The target is an ISAs1 family transposase from Micromonospora.

Target sequence: MPMLDTLDLAGAVITADALHTQREHARWLVEKKAGYVFVVKGNQKHLYRQVKALPWAKIPILDQTHDRGHGRHDIRRLQTVTCLGPLALDFPHASQALRIRRRRYNPATDRWSTITVYAITNLTAEQADPAELADWLRGHWSIEVLHHIRDTTYREDASRL

Starting minibinder: MKWRRYRAYAPVRKGDKIVEASIEISVNEDDDKITDEKILEVFKFLVNRGPKDAKFELKEVKQ

Predicted complex (target, then binder):
């Protein structure tokens, strides 16, 4: 606890999946001067409804990437909304909401699928551009696709660096 | 701009299964104020609700 009281995270950006998206974490990170990018899913029902209700249909696509490797095609389109006034979110320090629509070609089934993901950040449009936001969330996507711990065994890798 | 990236994985219970939850910390490549010790403390704070004897895996992600 005492070491955490003097922690300064200016210049760091923390990305977390929806299981870790919590108001206490957001307040703590901002107190330490960090940026956050948190994925929002239905486990946060009120926040999720607010983010989904934003006027995404009127927001232009601000970043688009194509990833074509090893038989896979992924197209990602990012939209951002500044959360002010009537668009404010009930979450600490939320400044922008993000929507990423990901189309993925599955060569095994010869079909395209579309996944929509929402996120929020305390970073303003002046602090982080759309390409940076998309890049931080791209790393998070890789983890989401292929992770699993065995039901009876936690894989032990040291919690040291 | 280039970033040093670290990922931590922590087990959490979802139904009858234990699944990995993840946190990623990105720091400016030239920043030497954010040490590995600080990064580990952030992960410990954010994932303090894992199973009692869970261990964190910390990996630097290269770009």
């Amino acid at each position: 606890m005492p070491m955490l009281d003097t922690l300064d995270l200016a210049g760091a950006v923390i990305t977390a999946d929806a299981l870790h998206t919590q108001r206490e974490h957001a307040r703590w990170l901002v107190e330490k001067k960090a940026g956050y990018v948190f994925v929002v899913k239905g486990n946060q029902k009120h926040l999720y409804r607010q983010v989904k209700a934003l006027p995404w249909a009127k927001i232009p696509i601000l970043d688009q990437t194509h990833d074509r490797g090893h038989g896979r095609h992924d197209i990602r389109r990012l939209q951002t909304v500044t959360c002010l006034g009537p668009l404010a979110l009930d979450f600490p320090h939320a400044s922008q909401a993000l929507r990423i629509r990901r189309r993925r070609y599955n060569p095994a089934t010869d079909r395209w699928s579309t996944i929509t993901v929402y996120a929020i950040t305390n970073l303003t449009a002046e602090q982080a551009d759309p390409a940076e936001l998309a890049d931080w969330l791209r790393g998070h996507w890789s983890i989401e696709v292929l992770h699993h711990i065995r039901d009876t065994t936690y894989r032990e890798d040291a919690s040291r660096l | 701009m280039k970033w040093r990236r670290y990922r931590a994985y922590a087990p959490v219970r979802k139904g009858d299964k234990i699944v990995e939850a993840s946190i990623e910390i990105s720091v400016n490549e030239d920043d030497d104020k954010i040490t590995d010790e600080k990064i580990l403390e952030v992960f410990k704070f954010l994932v303090n609700r894992g199973p009692k004897d869970a261990k964190f895996e910390l990996k630097e992600v290269k770009q």

Every structure and every effect on binding described here is computed, not measured.

We begin with Lys44Arg, in the binder's helix, which is predicted to be tolerated. Neither residue makes a steady contact with the target, and the charge is conserved. The binder moves somewhat, and its Arg7 loses touch with target Ile143. The starting design remains the incumbent, our best so far.

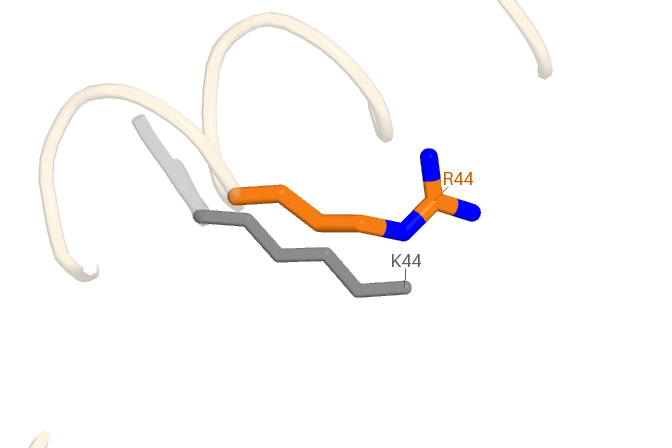
Lys44Arg, with the old side chain in gray and the new in orange; target residues, blue in these close-ups, are too distant to appear here. Only one of the repeated predictions is pictured each time, with dashes for its possible hydrogen bonds; a bond that most other predictions lack is treated as absent in the text.

Arg7Glu/Ile23Gln/Leu40Val is predicted to be damaging, and the variant cannot be placed reliably on the target. In the incumbent, Arg7 in the first strand hydrogen-bonds to the backbone of target Gly139, Ile23 in the second rests against target His20, and helical Leu40 has no steady partner. Either the charge reversal or the loss of a hydrophobic side chain could be responsible.

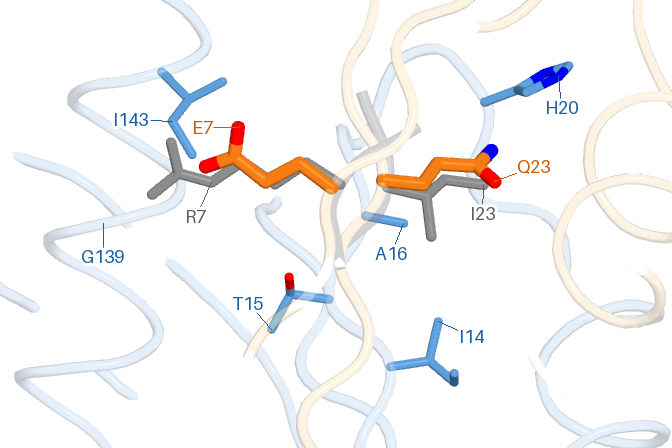
Ile23Gln and Arg7Glu, with target Ile14, Thr15, Ala16, His20, Gly139 and Ile143.

Ser26Pro, in the second strand, is predicted to be severely damaging. Ser26 shares a backbone hydrogen bond with target Val13, as part of a pairing between binder and target strands. Proline has no amide hydrogen and fits poorly within a sheet, which probably explains why no dependable complex emerges.

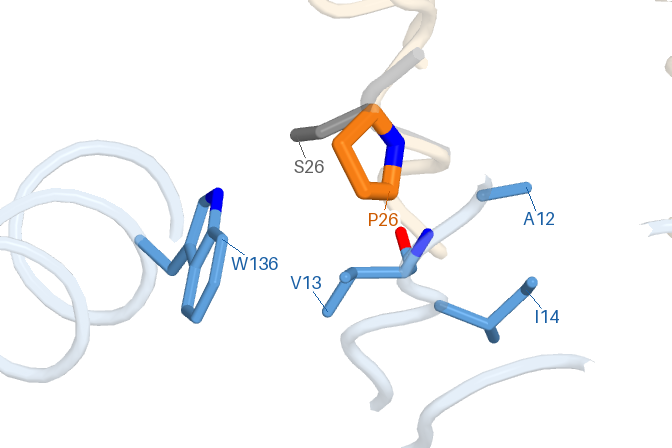
Ser26Pro laid onto the earlier pose, with target Ala12, Val13, Ile14 and Trp136.

Ala21His/Ile23His/Ser26Leu, all on that same strand, is predicted to be damaging and leaves the binding mode uncertain. In the incumbent, Ala21 lies against target Leu19 and His20, Ile23 against His20, and Ser26 pairs with Val13. The histidines may crowd the area around His20, but we cannot separate their effect from the leucine's.

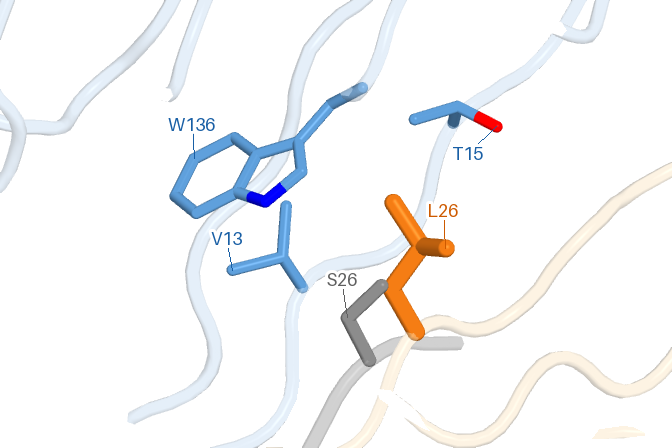
Ser26Leu, with target Val13, Thr15 and Trp136.

For Asp31Trp, in a binder loop, the prediction is damaging, with no trustworthy docking. Asp31 only grazes target Ala10, so lost contacts hardly explain this. Perhaps the loop cannot accommodate a large aromatic ring in place of a small charged group.

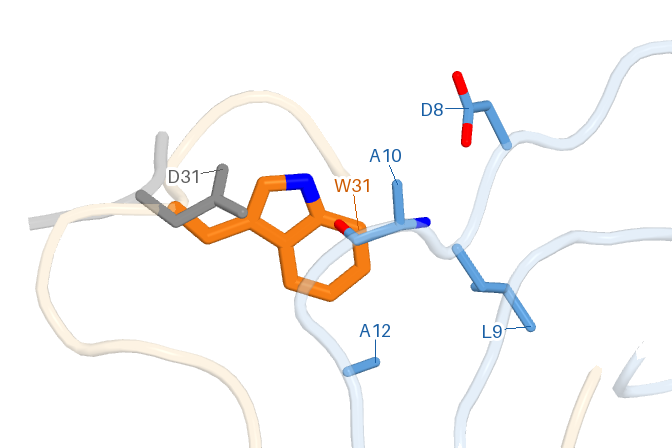
Asp31Trp, with target Asp8, Leu9, Ala10 and Ala12.

Glu20Arg, in the second strand, is predicted to be tolerated. Glu20 leans on target His147 and shares a hydrogen bond with it through the backbone. The binder resettles, and arginine lies against target Ile149 instead. One contact seems to stand in for another, and we keep the incumbent.

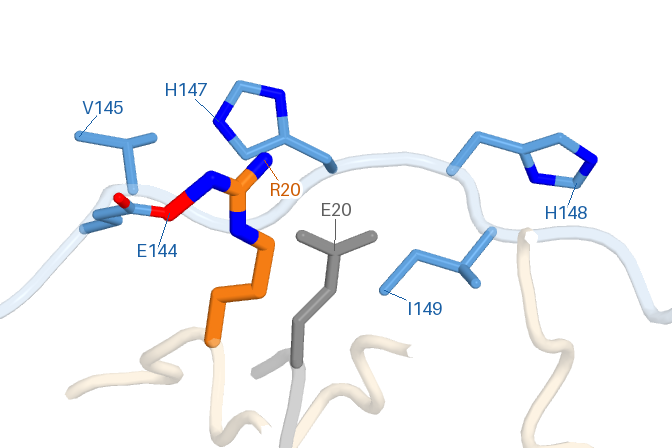
Glu20Arg, with target Glu144, Val145, His147, His148 and Ile149.

Asp31Glu/Asp36Tyr/Glu57Ser is also predicted to be tolerated, and is not retained. Glu31 grazes target Ala10 as aspartate did, while Tyr36, in the helix, gains a faint touch on target Leu161. In the third strand, Glu57 sits near the like charge of target Asp157; serine removes that pairing and brushes target Thr153 and Tyr154. Binder Asn28 adds a backbone hydrogen bond to target Gly11, yet there is no net gain.

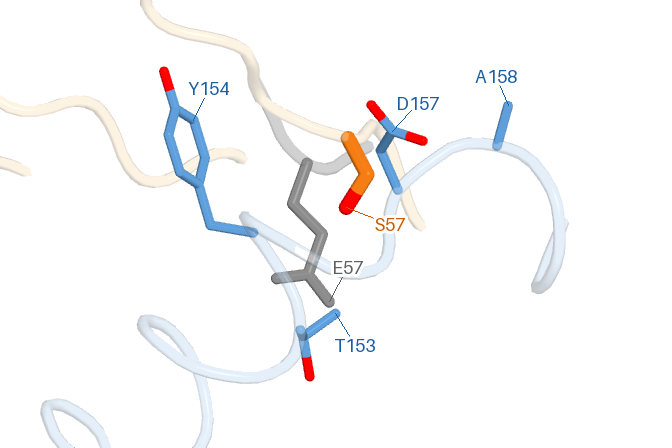
Glu57Ser, with target Thr153, Tyr154, Asp157 and Ala158.

Ile23Arg on its own is predicted to be damaging. Isoleucine's contact with target His20 gives way to a complex that cannot be modelled with confidence. All three polar replacements here have come in poorer variants, and this isolated one suggests that the site needs a hydrophobic side chain.

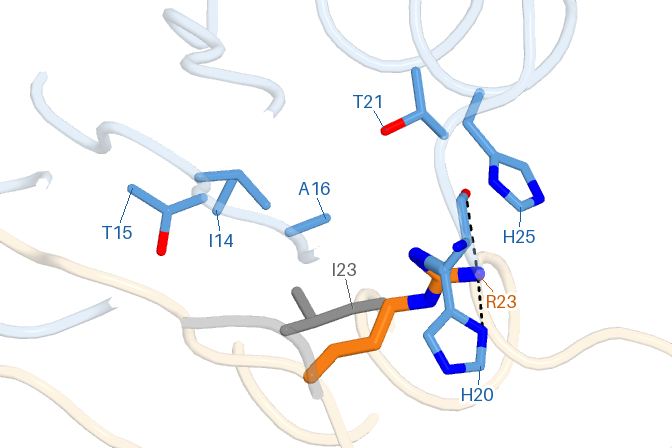
Ile23Arg, with target Ile14, Thr15, Ala16, His20, Thr21 and His25.

Arg7Lys is predicted to be tolerated. The binder repositions, and lysine keeps neither arginine's hydrogen bond to target Gly139 nor its packing against Gly139 and Ile143. Those contacts appear dispensable, at least while the charge stays positive. The incumbent stands.

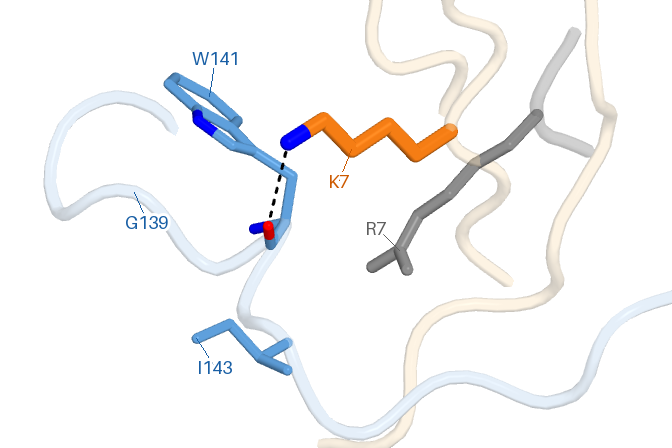
Arg7Lys, with target Gly139, Trp141 and Ile143.

Glu57Arg is predicted to be advantageous, and becomes the incumbent. The like-charge encounter with target Asp157 disappears, arginine lightly touches target Asp151, and in the adjusted pose binder Ala21 gains a backbone hydrogen bond to target His20. The serine variant also removed the acid, alongside other substitutions, without benefit. A positive charge near this acidic stretch may therefore matter beyond relieving repulsion.

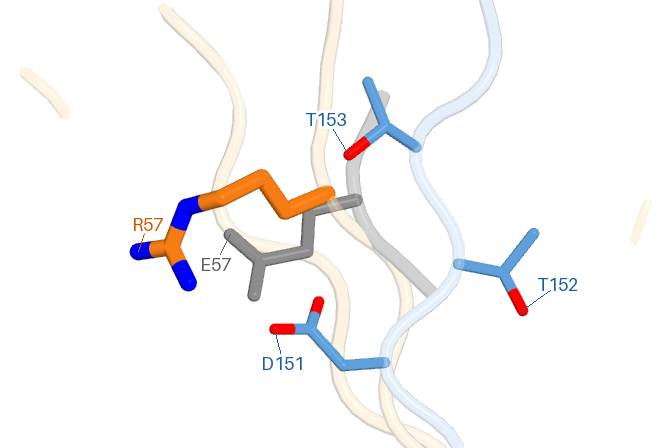
Glu57Arg, with the old binder laid onto the new pose beside target Asp151, Thr152 and Thr153.

Ile34Phe, in the loop before the helix, is predicted to be tolerated. The ring keeps isoleucine's contact with target Leu9 and reaches target Ala12. As the binder moves, its Val27 also meets Ala12, and its Lys33 hydrogen-bonds to the backbone of target Ala10. Either hydrophobic residue seems adequate, and isoleucine stays.

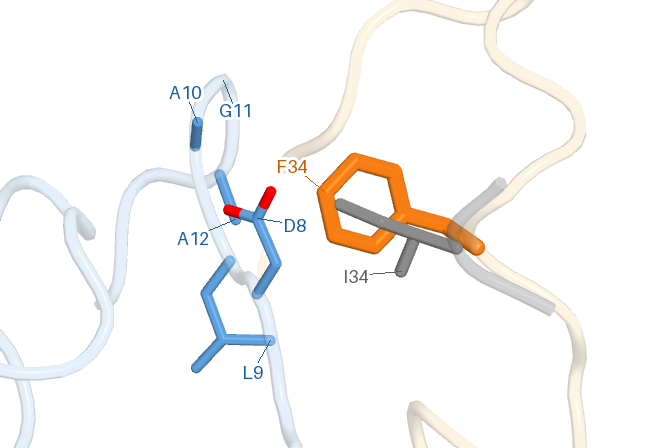
Ile34Phe, with the old binder laid onto the new pose beside target Asp8, Leu9, Ala10, Gly11 and Ala12.

Val61Ser, near the binder's C-terminus, is predicted to be damaging, although neither residue steadily contacts the target. In the altered pose, binder Ala21 loses its hydrogen bond to target His20, while binder Ser26 gains one to target Trp136 and binder Arg49 engages target Gln22 and His25. These exchanges offer no clear explanation; valine may help support the binder's own fold.

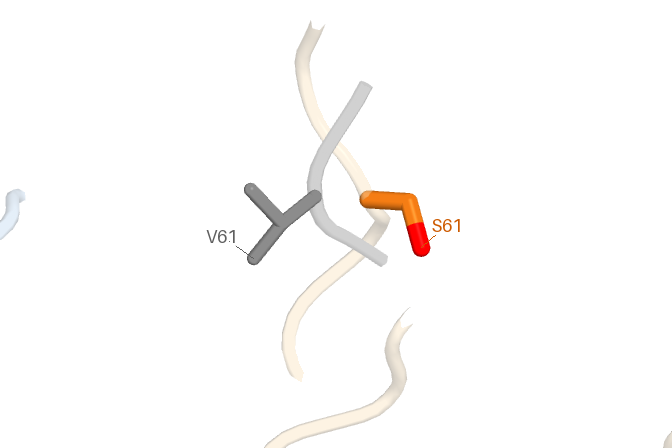
Val61Ser, with the old binder laid onto the new pose and no target residue near enough to draw.

Ile25Pro/Asp53Glu/Glu60Leu is predicted to be severely damaging, with no credible placement on the target. In the incumbent, Ile25 lies against target Ile14, loop residue Asp53 just brushes target Leu161, and third-strand Glu60 has no steady partner. Another proline in the pairing strand is the likeliest cause, though it is not tested alone.

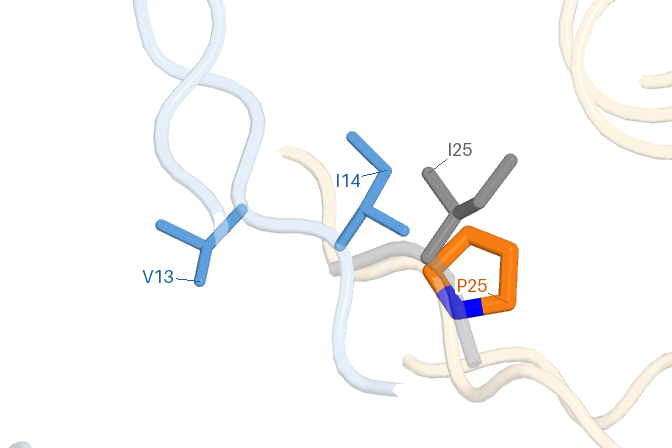
Ile25Pro laid onto the earlier pose, with target Val13 and Ile14.

Tyr9Ala/Leu40Ile/Phe45Leu is likewise predicted to be severely damaging. Positions 9, in the first strand, and 40, in the helix, have no steady target contact before or after, and helical Leu45 still meets target Trp28 as phenylalanine did. But the binder is displaced: its Ala21 loses the bond to target His20, its Glu41 leaves target Met3, and its Arg5 nears the like charge of target Arg138. Removing two aromatic rings may weaken the binder's core or its fit.

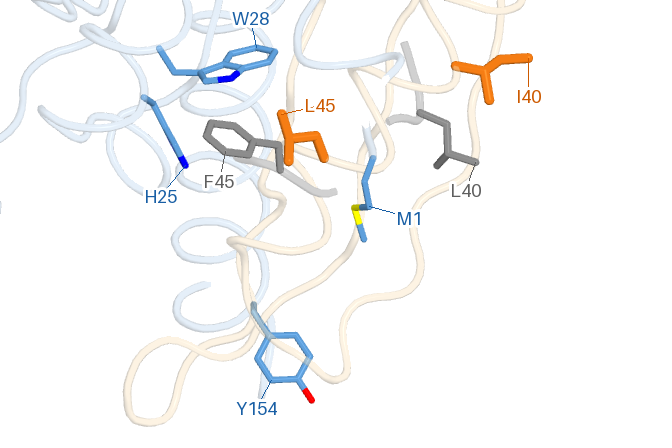
Phe45Leu and Leu40Ile, with target Met1, His25, Trp28 and Tyr154.

Glu24Gln/Asp36Met/Ala54Asn is predicted to be strongly advantageous, and all three substitutions enter the incumbent. Gln24 preserves glutamate's backbone pairing with target Thr15 and adds packing against target His140. Met36, like the aspartate before it, has no steady partner, and loop residue Asn54 gives up alanine's faint touch on target Leu161. The binder reseats, bringing its Ile25 against target Ala12. A neutral amide may suit the strand interface better than an acid, but no substitution can be credited individually.

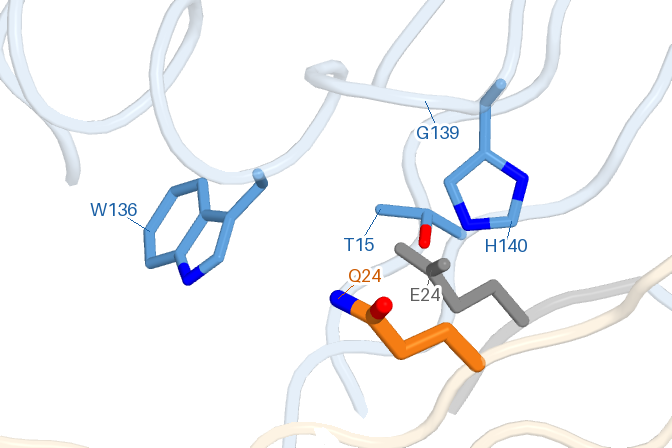
Glu24Gln, with target Thr15, Trp136, Gly139 and His140.

Ile23Leu is predicted to be tolerated, leaving the incumbent in place. Leucine maintains the contact with target His20 and adds target Ala16. Set beside arginine's result, this suggests that hydrophobic character matters more here than the exact branching.

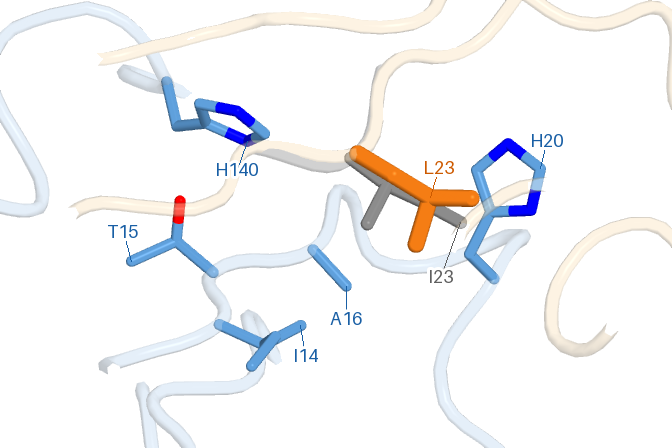
Ile23Leu, with target Ile14, Thr15, Ala16, His20 and His140.

The best design overall carries Glu24Gln/Asp36Met/Ala54Asn/Glu57Arg. It is predicted to be far better than the start, with a confidently modelled interface.

Final minibinder: MKWRRYRAYAPVRKGDKIVEASIQISVNEDDDKITMEKILEVFKFLVNRGPKDNKFRLKEVKQ

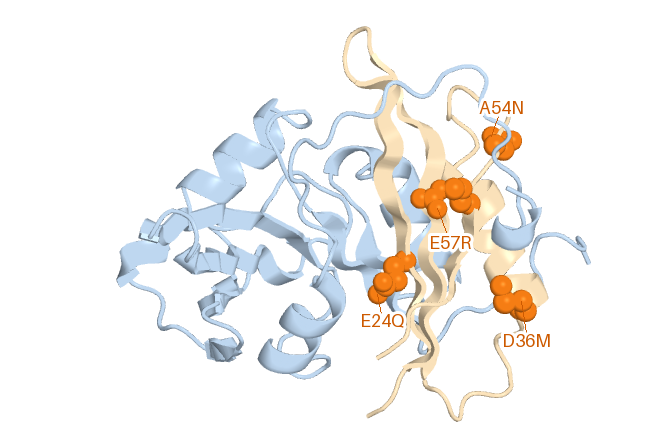
The final complex, with the target in pale blue, the binder in pale orange and the side chains that differ from the start as orange spheres.

So what does this target want? The predictions favor an unbroken binder strand whose positions 22, 24 and 26 pair through the backbone with target Asp17, Thr15 and Val13. Along it, they favor aliphatic side chains at 23, against target His20, and at 25, against target Ala12 and Ile14. The best design also has a small alanine at 21 and a neutral glutamine at 24.

Beside the strand, the favored models cover target Leu9, Trp28 and His25 with the binder's hydrophobic Ile34, Val42, Phe45 and Leu46, and target Trp136 with binder Trp3. Positive side chains meet the target's acids: binder Arg5 with Asp135, Lys14 with Glu144 and Lys44 with Glu156, though these bridges are not tested individually. At 57, arginine is preferred to glutamate and ends up against target Tyr154.

The predictions argue against proline in the pairing strand, arginine and probably other polar residues at 23, and tryptophan at 31. They also counsel care in trimming Val61, or Tyr9 and Phe45 together, since even a residue with no steady target contact may matter to the design.